Designing a minibinder against an Acinetobacter baumannii protein

The target is the acyl-CoA dehydrogenase C-terminal domain-containing protein from Acinetobacter baumannii.

Target sequence: QSNEVLKPYLEKLAELKQQWLSLTKSIADKAKHSPEEIGAASVDYLYFSSYVVFAYLCARMAQVAHEKLESGTQEEAFYKAKLTTAKFFYQKLLHRTQSHAASIESGAESVMELDQDAFAF

Starting binder: QDKEKIDKLFDKLEDDIVILLIAAFLIVELARQAKHDDDDHDKKSKKKRFKKAVERLEKAVDKPENYDDVDDEEFLQ

Predicted structure:
């Protein structure tokens, strides 16, 4: 039923939302001491944030598609494709959040320690 | 009943996501301010604005707790 379709998405969203909050607080704490920590994290933080927002929208899309298919629709192929799209996003794309989170957590050390002359051209 | 529980979970997630999106925009602004340090002729004013922006970011993710002994809202707990 709808619980079995949506439950894994909702559980993943709750997990990622808590992680997003933790990353945000970590960045805020580091920014007090060093503006470089913001710059080192910002791109990966935007990617993480974007993936979680898209995951939320995909879950909402899946909810609508499931309800339409359950109640009967002339557009079955359309809504089945929406379910497949949400499934693809969660199964194939959303794992990228963990790579971004790891990069955010690493901080600015490797960015600030490297002498530009070490890559002389 | 299951639909109503699911709708409540989506609504709570949406509320939390809105707060975190506000924080994300503040982080982008902080990153932009850090990049423009060399373009500002008044270094004291730049540092003061940056510290204030960091304080706004902290407030956004810790709301509504600006008071140590009172919590008026349930949004992340």
């Amino acid at each position: 039923q709808s619980n079995e379709v949506l439950k894994p998405y909702l559980e993943k969203l709750a997990e990622l939302k808590q992680q997003w909050l933790s990353l945000t607080k970590s960045i805020a704490d580091k920014a007090k001491h060093s503006p470089e920590e913001i710059g080192a994290a910002s791109v990966d933080y935007l990617y993480f944030s974007s993936y979680v927002v898209f995951a939320y929208l995909c879950a909402r899309m899946a909810q609508v598609a499931h309800e339409k298919l359950e109640s009967g629709t002339q557009e079955e192929a359309f809504y089945k494709a929406k379910l497949t799209t949400a499934k693809f996003f969660y199964q194939k794309l959303l794992h990228r959040t963990q790579s971004h989170a790891a990069s955010i957590e690493s901080g600015a050390e490797s960015v600030m320690e490297l002498d530009q002359d070490a890559f002389a051209f | 009943q299951d639909k109503e529980k699911i709708d409540k979970l989506f609504d709570k997630l949406e509320d939390d996501i809105v707060i975190l999106l506000i924080a994300a925009f503040l982080i982008v602004e902080l990153a932009r301010q850090a990049k423009h340090d060399d373009d500002d002729h008044d270094k004291k004013s730049k540092k003061k604005r940056f510290k204030k922006a960091v304080e706004r970011l902290e407030k956004a993710v810790d709301k509504p707790e600006n008071y140590d002994d009172v919590d008026d809202e349930e949004f992340l707990q």

All structures and binding effects here are computed rather than measured, so they may be mistaken.

Trial 1. L21F + I27F is predicted to be severely damaging. Binder Leu21 lies against target Trp20 and Val53, and Phe keeps both while reaching Ser49. Binder Ile27 meets target Ile27 and Tyr45, to which Phe adds Thr24 and Ile38. Both replacements are in the binder's first helix, yet its second helix loses packing on target Ala31 and Lys32. The extra bulk may disturb how the helices sit, so the starting design remains the current lead.

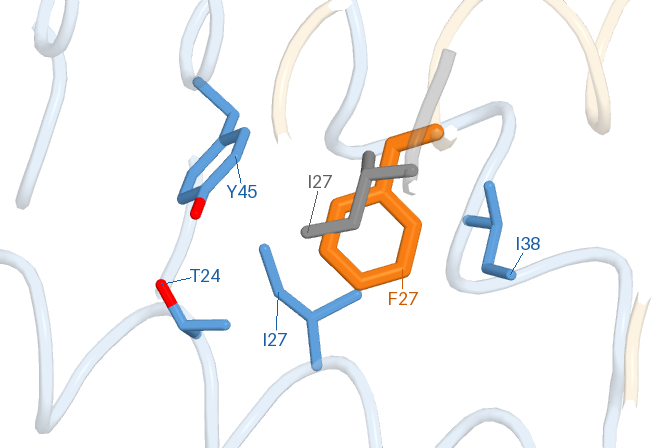
I27F near target Thr24, Ile27, Ile38 and Tyr45, with the old side chain gray, the new one orange and target residues blue. These views use one predicted model apiece and draw its polar contacts as dashes; only those that persist from model to model count as bonds in the text.

Trial 2. L13V + A24Y is predicted to diminish binding and is dropped. Binder Leu13 touches target Leu13 and Tyr56, but the shorter Val reaches only Tyr56. At binder position 24, Tyr extends Ala's contact with target Tyr45 to Leu46 and Ser49. The salt bridge from binder Lys3 to target Glu67 also disappears. Either lost hydrophobic coverage at 13 or crowding at 24 could be responsible.

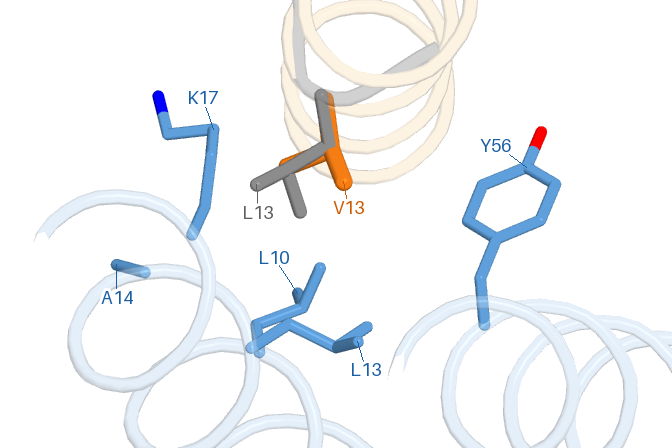
L13V among target Leu10, Leu13, Lys17 and Tyr56.

Trial 3. For A24I + V54F, the prediction is sharply diminished binding. Binder Ile24 reaches target Leu46 and Ser49 as well as Tyr45. In the second helix, binder Val54 rests on target Ala31 and Lys32, whereas Phe turns to Thr24 and Ala28. Binder Phe50 lets go of target Pro35, and binder Leu57 of target Ala28, suggesting that the larger side chains displace their neighbours. Neither is kept.

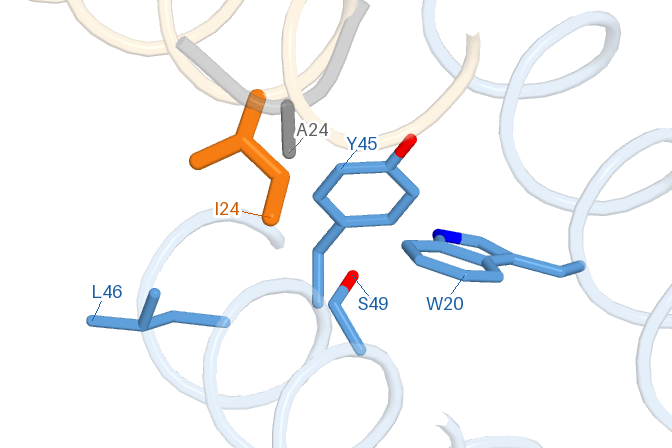
A24I beside target Trp20, Tyr45, Leu46 and Ser49.

Trial 4. I17F + L20G is predicted to be highly damaging. Binder Ile17 contacts target Trp20 and Tyr56, and Phe spreads further onto Leu13, Lys17 and Val52. Binder Leu20 covers target Lys17, Trp20 and Leu21, while Gly only grazes Trp20 and Tyr45. Glycine removes a hydrophobic side chain and tends to destabilize helices, a plausible cause, although the ring at 17 may also fit poorly. The current lead stands.

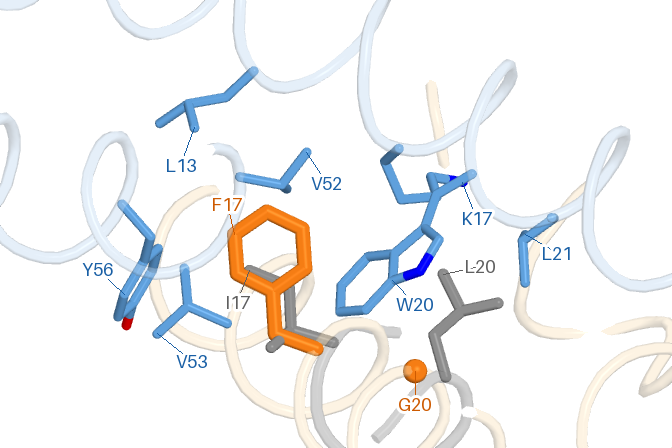
I17F + L20G around target Lys17, Trp20, Leu21 and Tyr56.

Trial 5. Q33I + F50Y is predicted to boost binding. Binder position 33 has no lasting target contact as Gln or Ile. Binder Phe50 sits on target Pro35 and Ile38; Tyr keeps Pro35, trades Ile38 for Ala31 and forms a hydrogen bond to the Ala31 backbone. A hydroxyl that anchors the ring is an attractive explanation, but Ile33 could contribute indirectly. Both replacements enter the current lead.

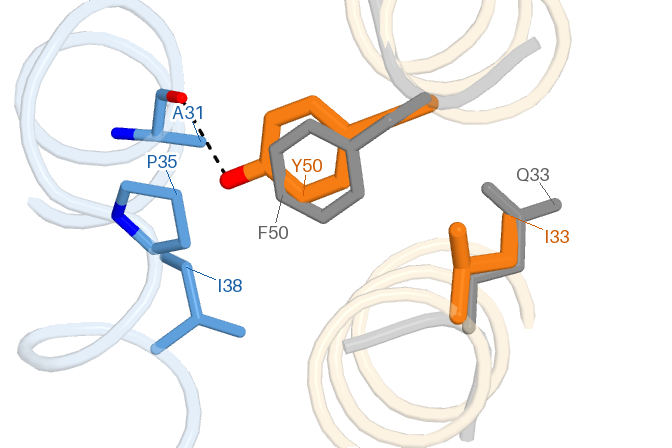
Q33I + F50Y, with target Ala31, Pro35 and Ile38.

Trial 6. L20Y + A24M is predicted to be damaging and is set aside. Binder Tyr20 retains Leu's contacts with target Trp20 and Leu21 but loses Lys17. Binder Met24 reaches past target Tyr45 to Leu46, which binder Val28 stops touching. The salt bridge from binder Asp11 to target Arg60 goes too. Each enlargement of Ala24 so far belongs to a losing pair, hinting at limited room there.

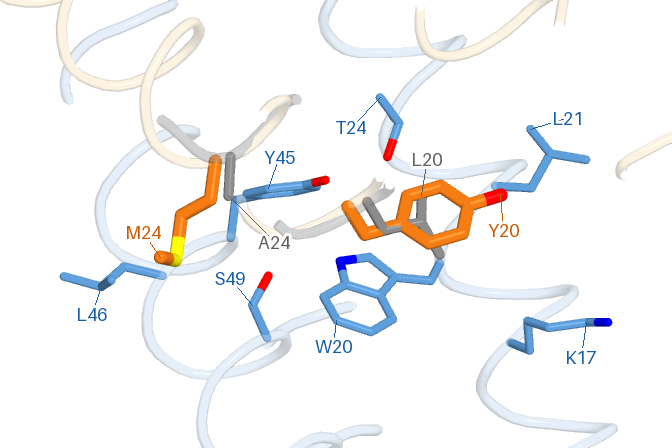
L20Y + A24M facing target Trp20, Leu21, Tyr45 and Leu46.

Trial 7. F10L + F75Y is predicted to be tolerated, with no gain to carry forward. Binder Phe10 spans target Leu10, Tyr56, Ala59, Arg60 and Gln63. Leu gives up Ala59, Gln63 and a backbone hydrogen bond to Tyr56, but keeps the remaining packing, so a smaller hydrophobic side chain seems sufficient. Binder position 75 makes no persistent target contact with either ring.

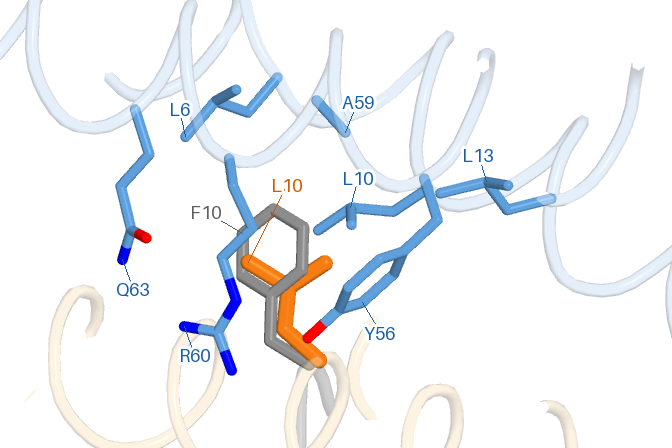
F10L against target Leu10, Tyr56, Ala59, Arg60 and Gln63.

Trial 8. E14G + V70S leaves predicted binding about the same. Binder Glu14 leans on target Tyr56, which Gly hardly reaches, and neither Val nor Ser at binder position 70 engages the target steadily. The Glu14 contact appears dispensable, and the current lead is unchanged.

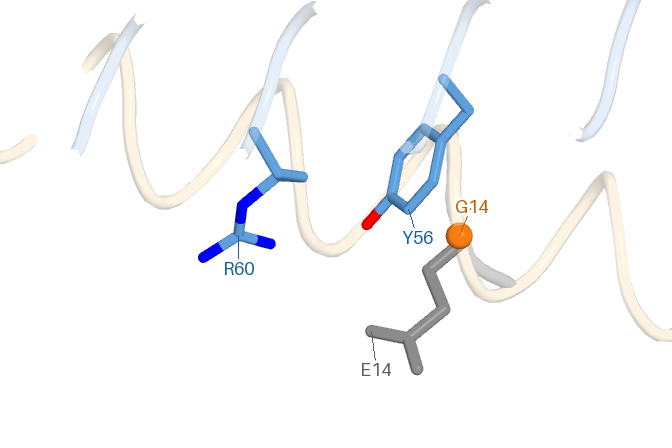
E14G near target Tyr56 and Arg60.

Trial 9. F10L + L20F is predicted to be neutral and is not adopted. Binder Leu10 again holds target Leu10, Tyr56 and Arg60, this time preserving the backbone hydrogen bond. Binder Phe20 covers target Trp20 and Leu21 but gives up Lys17, much as Tyr does. A ring therefore seems acceptable at 20, which shifts suspicion in trial 6 toward Met24 without settling the matter.

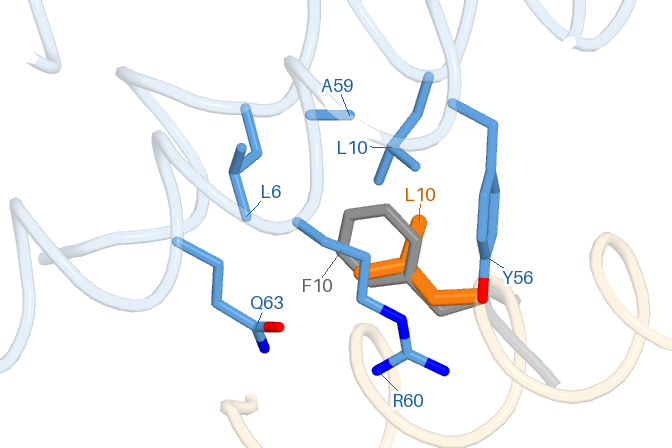
F10L beside target Leu6, Leu10, Tyr56 and Arg60.

Trial 10. F75I + L76Q is predicted to be tolerated. These positions near the binder's C-terminus have no stable target contact before or after replacement, which probably explains why even a change from hydrophobic to polar matters little. The current lead stays.

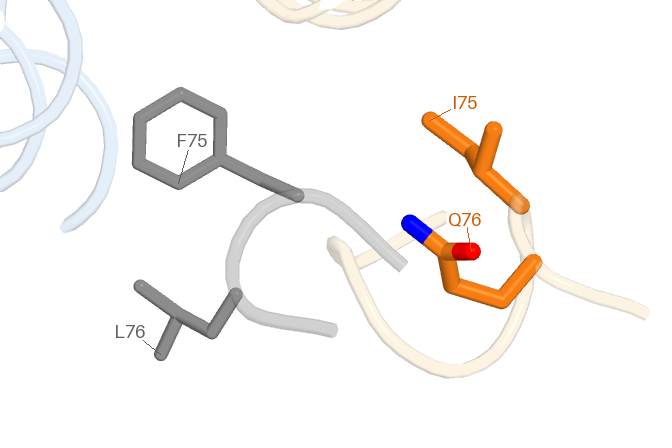
F75I + L76Q, with the old binder laid onto the new pose and no target residue close enough to draw.

Trial 11. With V54I + D68E, predicted binding is essentially unchanged, and neither is retained. Binder Val54 touches target Ala31 in the current lead, and Ile also reaches Lys32, so one extra carbon apparently fits. Binder Asp68 only brushes target Gln18 and Leu21, and the longer Glu adds an equally faint approach to Lys17.

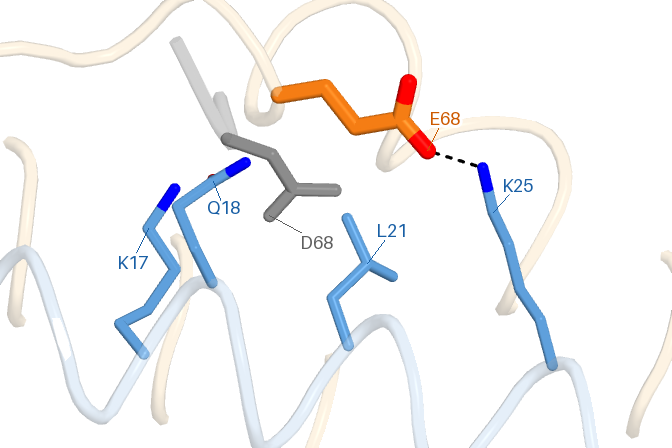
D68E near target Lys17, Gln18, Leu21 and Lys25.

Trial 12. F10L + L30F is predicted to diminish binding greatly and is discarded. Binder Leu10 makes its familiar contacts with target Leu10, Tyr56 and Arg60. Binder Leu30 skims target Ala31 and Ile38, whereas Phe settles against Ile38, and binder Val54 loses target Ala31. Since F10L is tolerated with other partners, Phe30 is the likelier problem, perhaps by crowding the second helix. The contacts alone do not explain so large a drop.

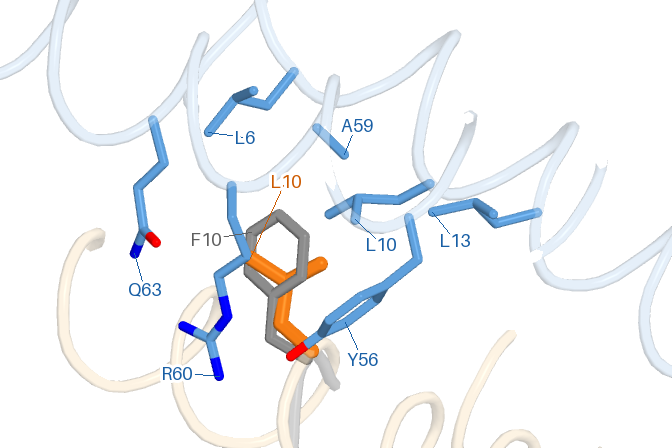
F10L among target Leu10, Leu13, Tyr56 and Arg60.

Trial 13. I6A + V70A is predicted to have little effect, leaving the current lead in place. Binder Ile6 contacts target Ser2, Asn3, Leu6 and Leu10, and Ala gives up nearly all of this packing. Binder position 70 still makes no steady contact. New interactions, including a salt bridge from binder Asp7 to target Arg60, may compensate, or this end of the interface may simply be forgiving.

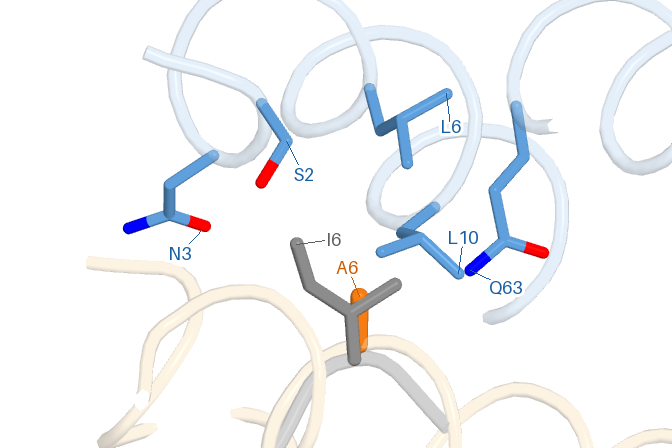
I6A opposite target Ser2, Asn3, Leu6 and Leu10.

Trial 14. L20Y + P64L is predicted to be advantageous and becomes the current lead. Binder Tyr20 loses Leu's contact with target Lys17, keeps Trp20 and Leu21, and forms a hydrogen bond to the Leu21 backbone. Binder Pro64 has no regular target contact, but Leu packs against target Leu21, as binder Glu65 now does. Enclosing that hydrophobic side chain from both helices plausibly helps. Tyr20 lacks this hydrogen bond in trial 6, so its value may depend on its partner, and neither replacement can take sole credit.

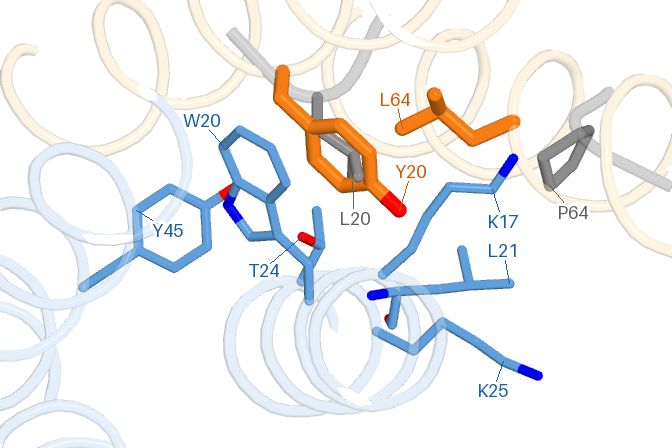
L20Y + P64L around target Lys17, Trp20, Leu21 and Lys25.

Trial 15. Y50W + V54P is predicted to be very damaging. Binder Trp50 keeps target Pro35 but loses Tyr's packing and hydrogen bond at Ala31. Binder position 54 shifts from target Lys32 to Ala31, and binder Glu58 ends up near the like-charged target Asp29. Proline lacks the backbone NH that a helix needs, so distortion of the second helix could matter as much as the lost hydroxyl. The current lead is retained.

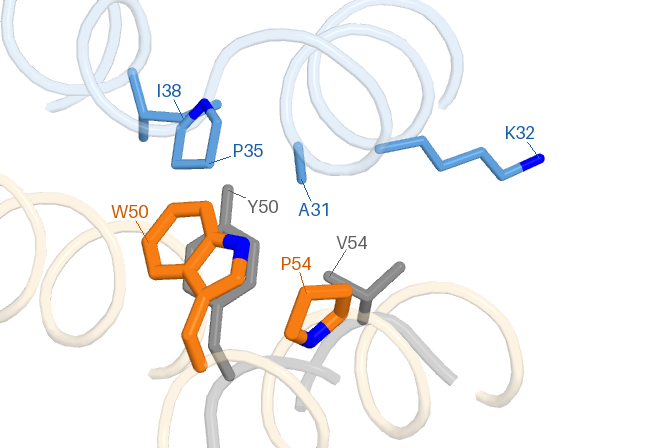
Y50W + V54P next to target Ala31, Lys32, Pro35 and Ile38.

Trial 16. A large loss of binding is predicted for D2M + Y20D, so the pair is dropped. Binder Met2 loses Asp's packing and hydrogen bond with target Asn3. Binder Asp20 still touches target Trp20 but abandons Leu21 and its backbone, while binder Ile17 also comes away from Trp20. A short, charged side chain probably suits this hydrophobic patch poorly, echoing the result with Gly20, though Met2 may share the blame.

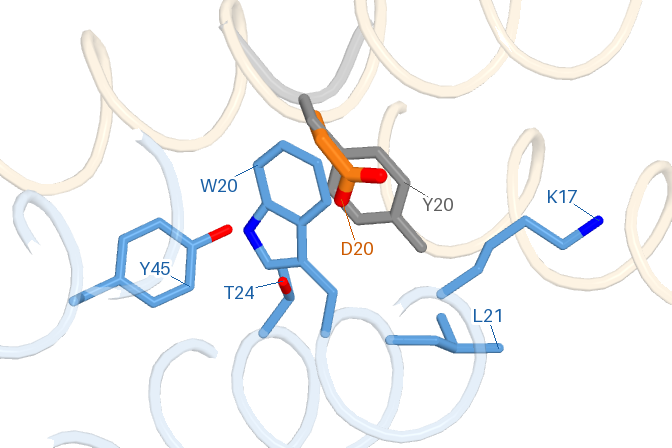
Y20D beside target Lys17, Trp20, Leu21 and Tyr45.

Trial 17. D2R + F10L is predicted to be tolerated but offers no reason to change the current lead. Binder Arg2 touches target Asn3 without Asp's hydrogen bond, which suggests that losing this bond is not the main trouble in trial 16. Binder Leu10 again sheds target Ala59 and Gln63. Possibly offsetting this, binder Asp11 regains its salt bridge to target Arg60, and binder Glu14 hydrogen bonds to target Tyr56.

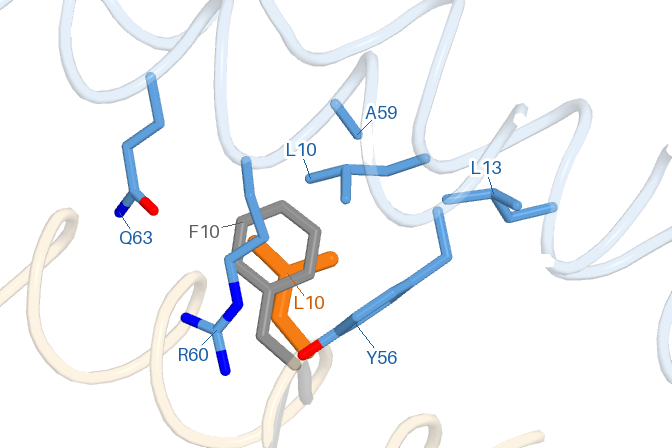
F10L facing target Leu10, Tyr56, Arg60 and Gln63.

Trial 18. D7E + F10L makes no appreciable difference to predicted binding and is not kept. Binder Asp7 hydrogen bonds to target Gln63, whereas Glu only glances off Arg60 and Gln63. Binder Leu10 holds target Leu10, Tyr56 and Arg60, and the same Asp11 and Glu14 interactions return. The polar contacts here seem able to substitute for one another.

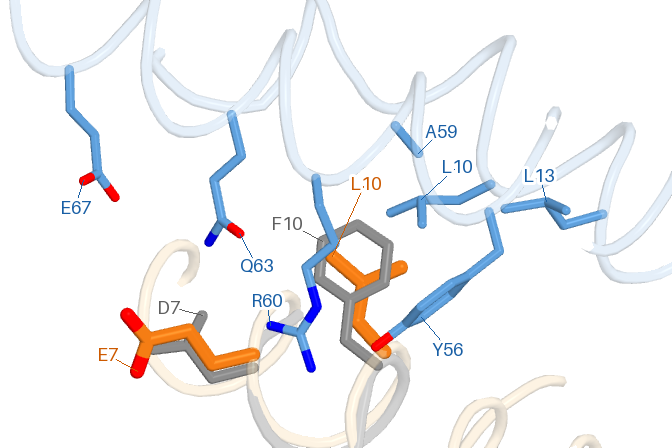
D7E + F10L near target Tyr56, Arg60, Gln63 and Glu67.

The best design overall comes from trial 14 and carries L20Y + Q33I + F50Y + P64L. Its predicted binding is far better than that of the starting design, and its interface is modelled with confidence.

Final binder: QDKEKIDKLFDKLEDDIVIYLIAAFLIVELARIAKHDDDDHDKKSKKKRYKKAVERLEKAVDKLENYDDVDDEEFLQ

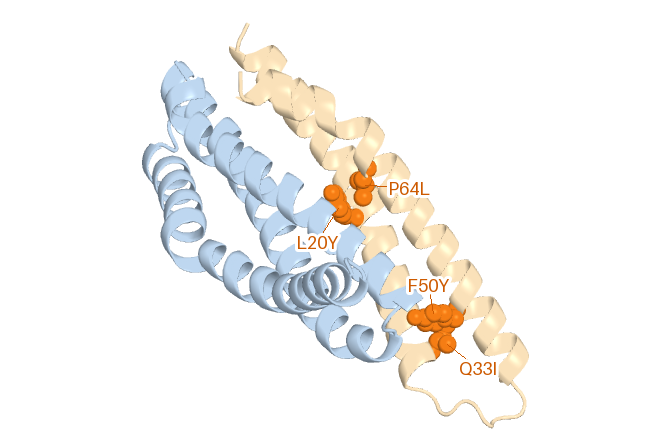
The whole final complex, with the target pale blue, the binder pale orange and side chains that differ from the start as orange spheres.

For this target, the predictions favor hydrophobic packing along the binder's first helix: Phe or Leu at 10, Leu at 13 and Ile at 17, together covering target Leu10, Leu13, Trp20 and Tyr56. Binder position 20 appears to need a substantial hydrophobic or aromatic side chain over target Trp20 and Leu21, with Tyr20 plus Leu64 the best combination tried. On the second helix, the predictions favor Tyr50 bonded to the target Ala31 backbone, tested alongside Ile33, and Val or Ile at 54. Binder Asp16 and Asp68 form salt bridges with target Lys17, Glu58 with target Lys32, and Glu65 with target Lys25, though their individual worth is unknown.

The predictions lean against enlarging binder Ala24, putting Phe at 17, 21, 27, 30 or 54, shortening Leu13, using Gly or Asp at 20, and combining Trp50 with Pro54. All of these warnings come from paired replacements, so some may be harmless alone. Binder positions 6, 7, 14, 68, 70, 75 and 76 accept the replacements tried with little predicted effect. Several larger side chains touch more of the target in designs that fare worse, so the predictions favor a close fit for both helices over added bulk.